Designing an antibody Fv against CutA

An arginine, the first of two side by side in a helix, marks a site that spans helices, loops and strands on CutA, a divalent-cation tolerance protein from Hyphomicrobiales. Nothing here is measured: all structures and effects are computed.

Target sequence: MQQNDKPVFIYSTFPSKESAEGAGGRLVDQGLAACVNILPGMTSIYIWEGKRHQDSEVVMIVKTTAGLADRVIAEARRMHPYDNPALVVLPLAGGSAPFLDWIRQQTREPQTP

Starting design: VH: QVQLVQSGSELKKPGASVKVSCKASGYTFTSHKMNWVRQAPGQGLEWMGWIDTYTGEPTYAQGFTGRFVFSLDTSVSTAYLQISSLKAEDTAVYYCARKTGMIGPSDLSRGGMGVWGQGTTVTVSS VL: DIQMTQSPSTLSASVGDRVTITCRASQSVGKGLAWYQQKPGKAPKLLIYKASTLQSGVPSRFSGSGSGTEFTLTISSLQPDDFATYYCQQYLNIPLTFGQGTKLEIK

The two are predicted to dock like this:
Amino acid sequence: MQQNDKPVFIYSTFPSKESAEGAGGRLVDQGLAACVNILPGMTSIYIWEGKRHQDSEVVMIVKTTAGLADRVIAEARRMHPYDNPALVVLPLAGGSAPFLDWIRQQTREPQTP
Amino acid sequence: QVQLVQSGSELKKPGASVKVSCKASGYTFTSHKMNWVRQAPGQGLEWMGWIDTYTGEPTYAQGFTGRFVFSLDTSVSTAYLQISSLKAEDTAVYYCARKTGMIGPSDLSRGGMGVWGQGTTVTVSS
Amino acid sequence: DIQMTQSPSTLSASVGDRVTITCRASQSVGKGLAWYQQKPGKAPKLLIYKASTLQSGVPSRFSGSGSGTEFTLTISSLQPDDFATYYCQQYLNIPLTFGQGTKLEIK
């Protein structure tokens, strides 16, 4: 069994569709993600510095492998407008085998020439 | 007290290099990205990019992807801006800055830049 | 890249006046907009973030409004200390971008 090859999702939030598209596009172009899903229309509610905040945000779901997750997180953090963005790994209990295989095939460790 | 203290002004000739330091105190250095902002004489503010102080990974704005290098020394809570092959057009005040507020859940870094260094003037003159 | 355009570029006003500075974004930036004040030889000072949230220690005569593409900074009764250059900035999309500045001068 190859633990590094196991598909995972990465749940993340962004302040705008444009910022999510920028980060997600680069992750896909670099082969760090098989795809990303960008879901606008999210409302976040939280307390920060003693005050209640309500903001419109965007959810991005990254489809990748366990072995690439740390690289995905580092690259996404680099491009992220937030200092402490949500970037959390969601393990998969299973799924459609052809789709899970597709994730593995579309993601590869970056190759140095 | 949260503070960013930059190194002193520099007078350089074209072709030289300069390394500006920005020492942070009063907070956990790795909690906030460090921004670099340029202001040429009589001009507006220009975002050069930032460095993720947790990972050490820099991001550069277009136009700053060549001769400009951001780096860190986390052991002394210091960020650096290095400019190589200096040109007269690099004459400017260079600021480090971080976003306002405490670190917290992912949404808390939505503030503007509330903490600024005092600025470092780099003058490139033959 | 999201371009931020301020108007006017220069504003002449007298102590006690109400002044308004406008910032337009080329694309929506939601409420991810900050206002800064800068005096000659000094670092910029954050006045307002999140379009309308006043930074701690900033006098209440400063206020901000707007969302999306249109934003305003208002000074309700201009004081001598308020003559400076003002910048807007969007901070939710990279590259982060500033407006070109508005110089507020004494009439």
């Amino acid at each position: 069994m190859q633990q590094n090859d196991k598909p995972v999702f990465i749940y993340s939030t962004f302040p705008s569709k444009e910022s999510a598209e920028g980060a997600g596009g680069r992750l896909v172009d670099q082969g760090l993600a098989a795809c990303v899903n960008i879901l606008p229309g999210m409302t976040s509610i939280y307390i920060w510095e003693g005050k209640r905040h309500q903001d419109s945000e965007v959810v991005m779901i990254v489809k990748t492998t366990a072995g690439l997750a740390d690289r995905v997180i580092a690259e996404a953090r680099r491009m992220h407008p937030y200092d402490n963005p949500a970037l959390v790994v969601l393990p998969l209990a299973g799924g459609s085998a052809p789709f899970l295989d597709w994730i593995r095939q579309q993601t590869r460790e970056p190759q140095t020439p | 007290q949260v503070q960013l203290v930059q190194s002193g002004s520099e007078l350089k000739k074209p072709g030289a290099s300069v390394k500006v330091s920005c020492k942070a105190s009063g907070y956990t250095f790795t909690s906030h990205k460090m921004n670099w902002v340029r202001q040429a004489p009589g001009q507006g503010l220009e975002w050069m990019g930032w460095i993720d102080t947790y990972t050490g990974e820099p991001t550069y704005a277009q136009g700053f992807t060549g001769r400009f290098v951001f780096s860190l020394d986390t052991s002394v809570s210091t960020a650096y801006l290095q400019i190589s092959s200096l040109k007269a057009e690099d004459t400017a005040v260079y600021y480090c800055a971080r976003k306002t507020g405490m670190i917290g859940p992912s949404d808390l870094s939505r503030g503007g830049m509330g903490v600024w260094g005092q600025g470092t003037t780099v003058t490139v003159s033959s | 890249d999201i371009q931020m355009t301020q108007s006017p570029s220069t504003l002449s006003a007298s102590v006690g006046d109400r002044v308004t500075i406008t910032c337009r974004a080329s694309q929506s930036v939601g409420k991810g907009l900050a206002w800064y004040q800068q005096k000659p030889g000094k670092a910029p000072k954050l006045l307002i973030y999140k379009a309308s949230t006043l930074q701690s220690g900033v006098p209440s005569r400063f206020s901000g409004s707007g969302s999306g593409t249109e934003f305003t900074l208002t000074i309700s009764s201009l004081q001598p200390d308020d003559f400076a250059t003002y910048y807007c900035q969007q901070y939710l999309n990279i590259p982060l971008t500033f407006g070109q500045g508005t110089k507020l001068e004494i009439k």

The prefixes H: and L: mark the binder's heavy and light chains, and residues without a prefix belong to the target. Numbering is sequential along each chain. Each variant is made from, and compared with, the best design so far.

1. True or false: L:N93R weakens predicted binding? True. In CDR-L3, L:N93 hydrogen-bonds to S16 and the backbone of S19, whereas arginine only rests against E18 and S19. Hydrogen bonds from H:T59 to R78 and from H:G104 to N84 also disappear, suggesting that the long, charged side chain unsettles the wider fit.

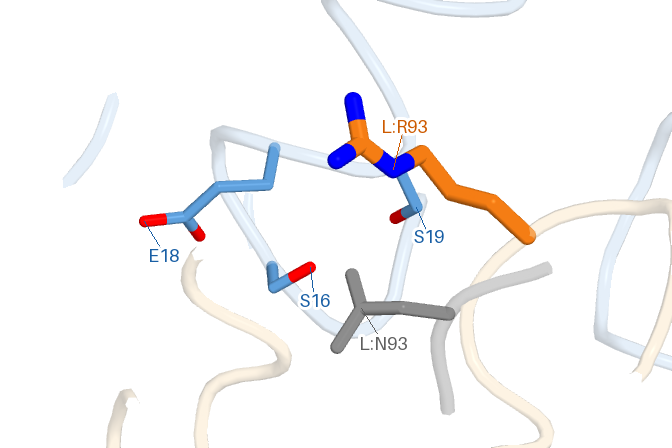
L:N93R near S16, E18 and S19, with the old side chain gray, the new one orange and target residues blue. Dashes in these pictures mark polar contacts in a single prediction; the text counts only contacts that most of the models share.

2. Is a colleague right to expect poorer binding from H:I103P? No, predicted binding is stronger. Isoleucine in CDR-H3 lies against N84, while proline lies against D83. A compact residue may fit this target loop more easily. The replacement is carried forward.

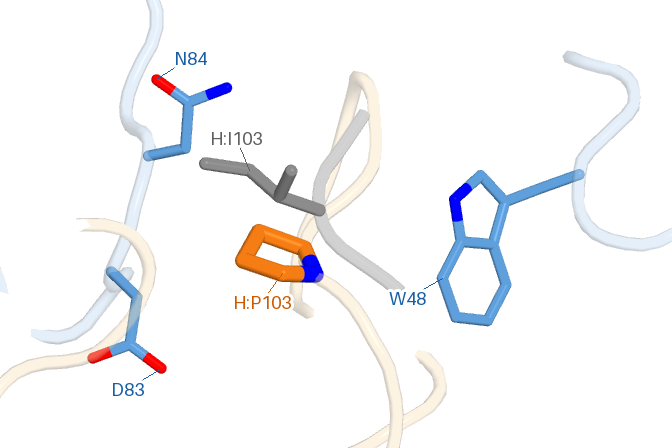
H:I103P with W48, D83 and N84.

3. Would ordering H:S106Y give a better binder? No, the prediction is for an equivalent one. The CDR-H3 serine sits against Y46; tyrosine merely grazes S44, Y46, E57 and N84, while the backbone of H:M102 gains a hydrogen bond to E49. The ring seems to find no snug place, and serine stays.

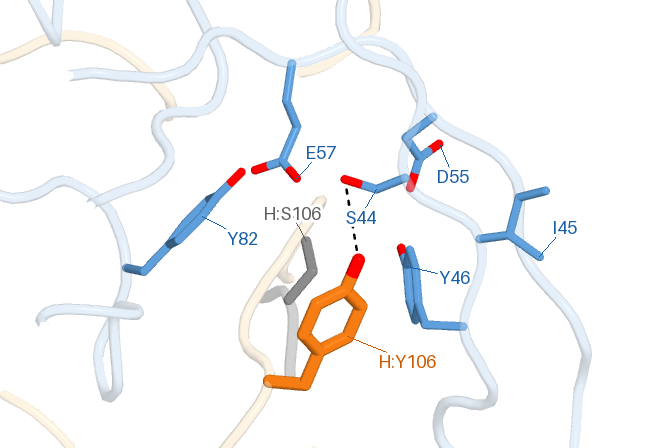
H:S106Y with S44, Y46, E57 and their neighbors.

4. Is H:R110N going to bind worse? No, about equally in the model. This CDR-H3 arginine forms salt bridges with D55 and E57 in the starting design, but in the best design so far it only leans on W48. Asparagine hardly reaches that ring. There is apparently little to lose, and arginine remains.

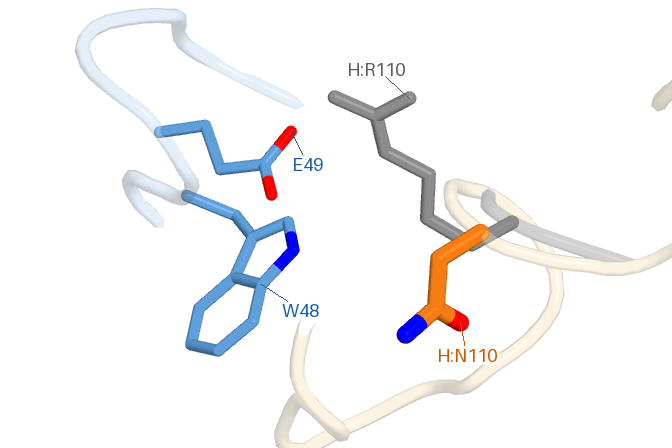
H:R110N with W48 and E49.

5. Does H:Y54D leave predicted binding better or worse? Worse. The CDR-H2 tyrosine lies against R77, which aspartate scarcely meets. An acid might seem a natural partner for arginine, but this one is probably too short to replace the ring's contact.

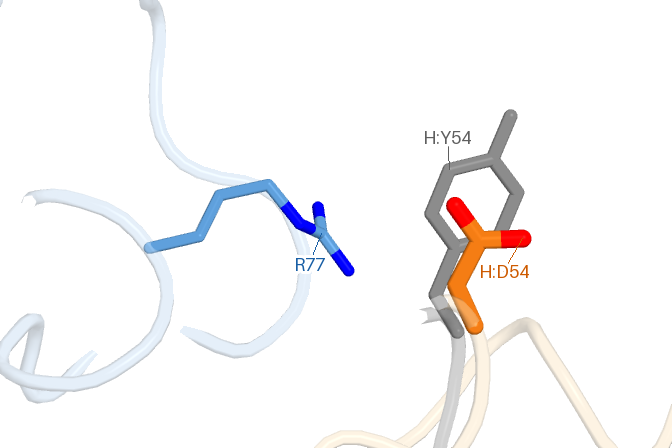
H:Y54D beside R77.

6. True or false: H:P103F makes a weaker binder in the model? True. Contact shifts from D83 back to N84, as with the original isoleucine, and H:S109 gains a hydrogen bond to Y46. That bond does not rescue the variant, so a bulky hydrophobic side chain seems ill suited here.

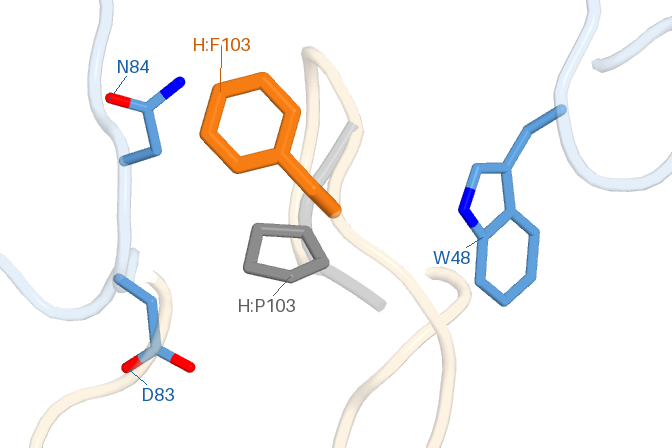
H:P103F with W48, D83 and N84.

7. Is a colleague right to expect poorer binding from H:K33D? Yes, predicted binding is far poorer. The CDR-H1 lysine hydrogen-bonds to the backbones of R77, H80 and Y82, and its own backbone bonds to D83. With aspartate, the model cannot place the binder reliably, so its contacts are uncertain. Lysine's amino group suits a cluster of backbone oxygens, which a short acid would probably repel.

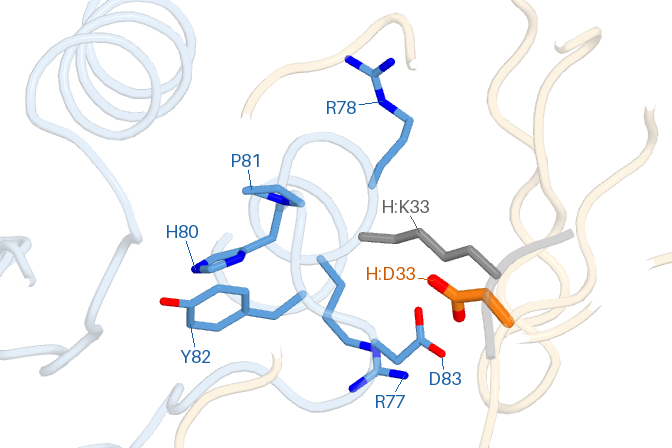
H:K33D with R77, H80, Y82, D83 and nearby residues.

8. Would ordering L:N93T give a better binder? No, a comparable one is predicted. Threonine gives up the hydrogen bonds to S16 and S19 and only brushes E18 and S19. Those bonds therefore look dispensable, and arginine's earlier cost more likely comes from its size or charge. Asparagine is kept.

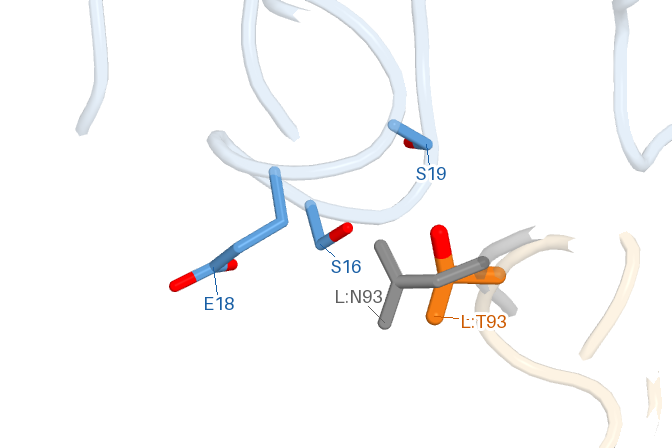
L:N93T with S16, E18 and S19.

9. Is H:E57G/L:L92V going to bind worse? No, it is predicted to bind better. In CDR-H2, glycine all but gives up the glutamate's contact with R78; in CDR-L3, valine sits against P15 just as leucine does. Trimming these side chains may ease the fit, but the contacts show no clear cause, and neither replacement is tested alone. Both are carried forward.

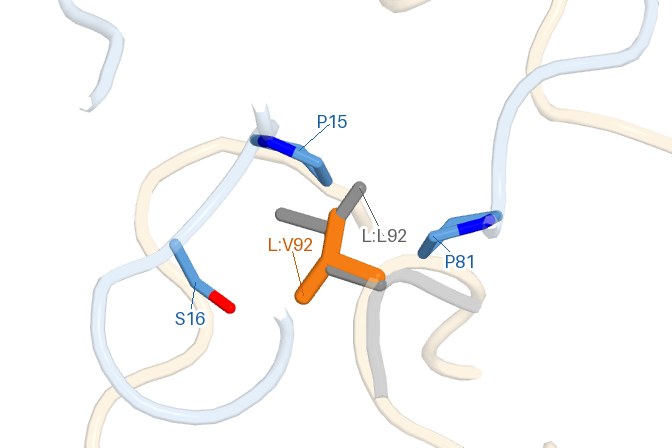
The L:L92V replacement with P15, S16 and P81.

10. Does H:S106G leave predicted binding better or worse? Neither; it looks about equal. Serine now hydrogen-bonds to D55 as well as resting on Y46, while glycine only skims Y46 and Y82. Since tyrosine and glycine are both tolerated, this side chain seems to contribute little. Serine stays.

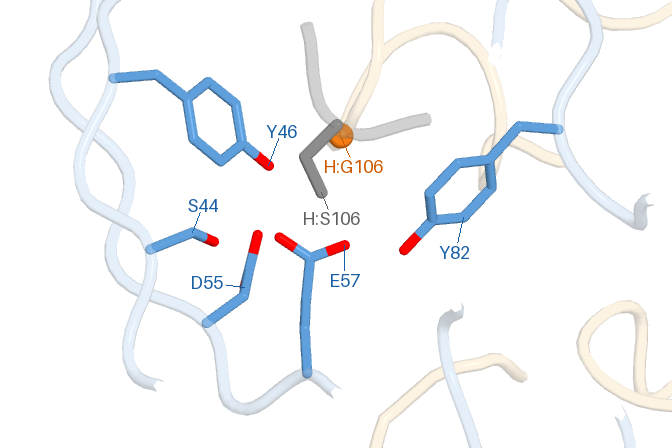
H:S106G with Y46, D55, Y82 and their neighbors.

11. True or false: H:K33S weakens predicted binding? True, and by a large margin. Serine loses the lysine's hydrogen bonds and keeps only a faint touch on D83. The contacts of H:H32 with D83 and H:Y54 with R77 go too, as does the bond from H:W50 to the R78 backbone. An H:R110 salt bridge to D83 and an H:M102 backbone bond to E49 appear but do not compensate. Even a neutral residue fares badly, which points to a need for lysine's reach and positive charge.

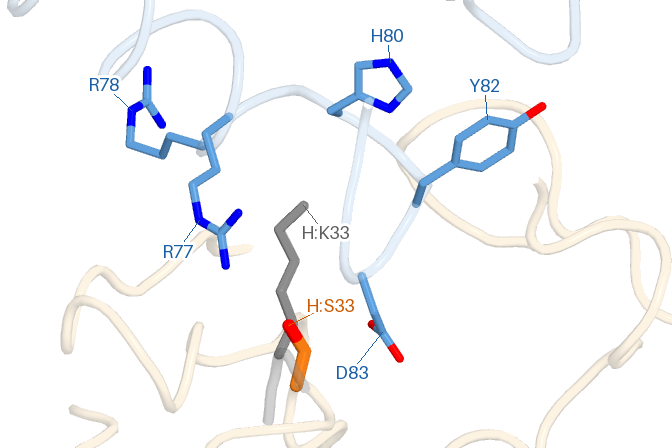
H:K33S with R77, R78, H80, Y82 and D83.

12. Is a colleague right to expect poorer binding from H:P103S? No, computed binding is comparable. Serine trades proline's contact with D83 for a light touch on N84; H:M102 gains a backbone bond to E49, and H:L108 loses contact with D55. Small size thus seems to matter more than proline's ring or its D83 contact. Proline remains.

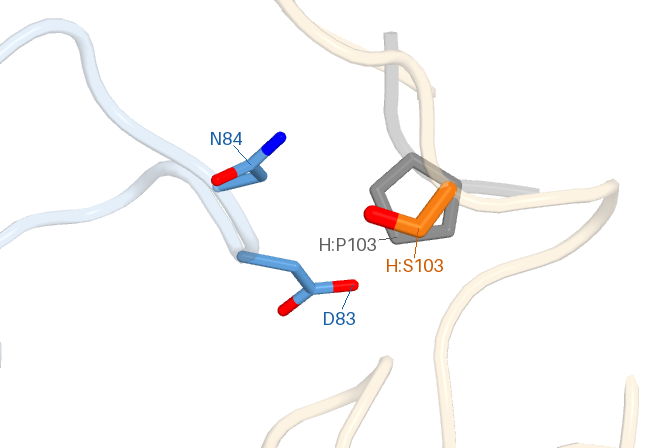
H:P103S with D83 and N84.

13. Would ordering H:Y54E give a better binder? No, the model predicts an equivalent one. Glutamate lies against R77 as tyrosine does. It has aspartate's charge but is one carbon longer, suggesting that reach matters more here than charge or an aromatic ring. Tyrosine is kept.

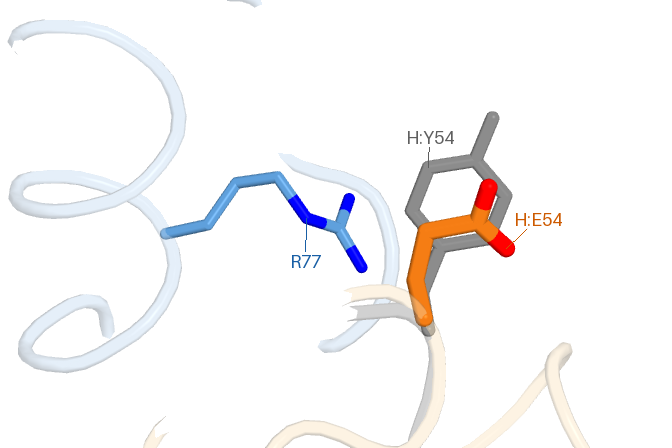
H:Y54E beside R77.

14. Is H:T59Y going to bind worse? No, better, according to the prediction. The CDR-H2 threonine hydrogen-bonds to both the backbone and side chain of R78, which tyrosine hardly contacts. H:P103 also loses contact with D83, and H:P105 with Y46. These losses do not explain the gain. The replacement is carried forward.

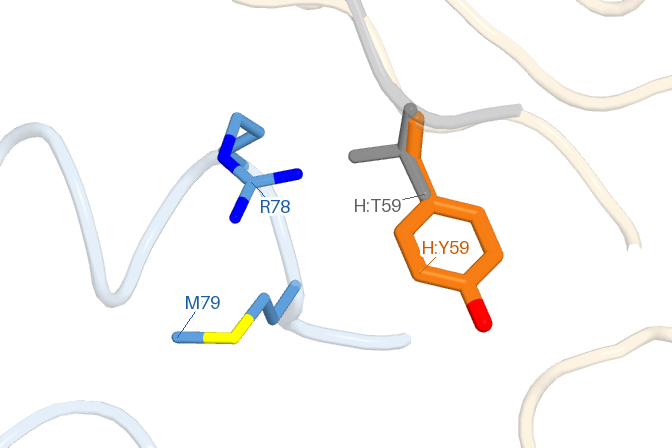
H:T59Y with R78 and M79.

The best design overall carries H:E57G/H:T59Y/H:I103P/L:L92V. It is predicted to bind far better than the starting design, and its interface is modelled with confidence.

Final design: VH: QVQLVQSGSELKKPGASVKVSCKASGYTFTSHKMNWVRQAPGQGLEWMGWIDTYTGGPYYAQGFTGRFVFSLDTSVSTAYLQISSLKAEDTAVYYCARKTGMPGPSDLSRGGMGVWGQGTTVTVSS VL: DIQMTQSPSTLSASVGDRVTITCRASQSVGKGLAWYQQKPGKAPKLLIYKASTLQSGVPSRFSGSGSGTEFTLTISSLQPDDFATYYCQQYVNIPLTFGQGTKLEIK

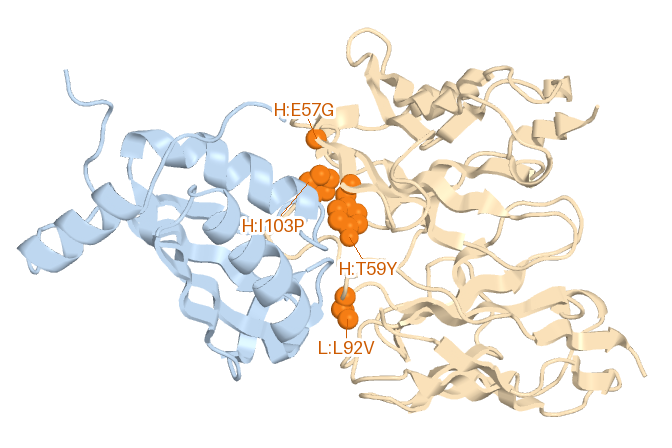
The final complex, with the target pale blue, the binder pale orange and side chains that differ from the start as orange spheres.

The predictions favor a binder built around the target's stretch from R77 to D83. Above all they favor lysine at H:33, bonding to the backbone there, and a side chain at H:54 long enough to lie against R77, such as tyrosine or glutamate. Other contacts in the final model are untested by replacement: H:D52 forms a salt bridge with R77, H:W50 bonds to the R78 backbone and covers H80 and P81, and H:K99 bonds to the P81 backbone. From the light chain, L:K50 pairs with D55 and L:I94 rests on M79.

Around this core, the predictions favor proline or serine at H:103, tyrosine at H:59, and glycine at H:57 together with valine at L:92. Asparagine or threonine suits L:93, while H:106 and H:110 tolerate the replacements tried. They argue against aspartate or serine at H:33, aspartate at H:54, bulky hydrophobic residues at H:103 and arginine at L:93.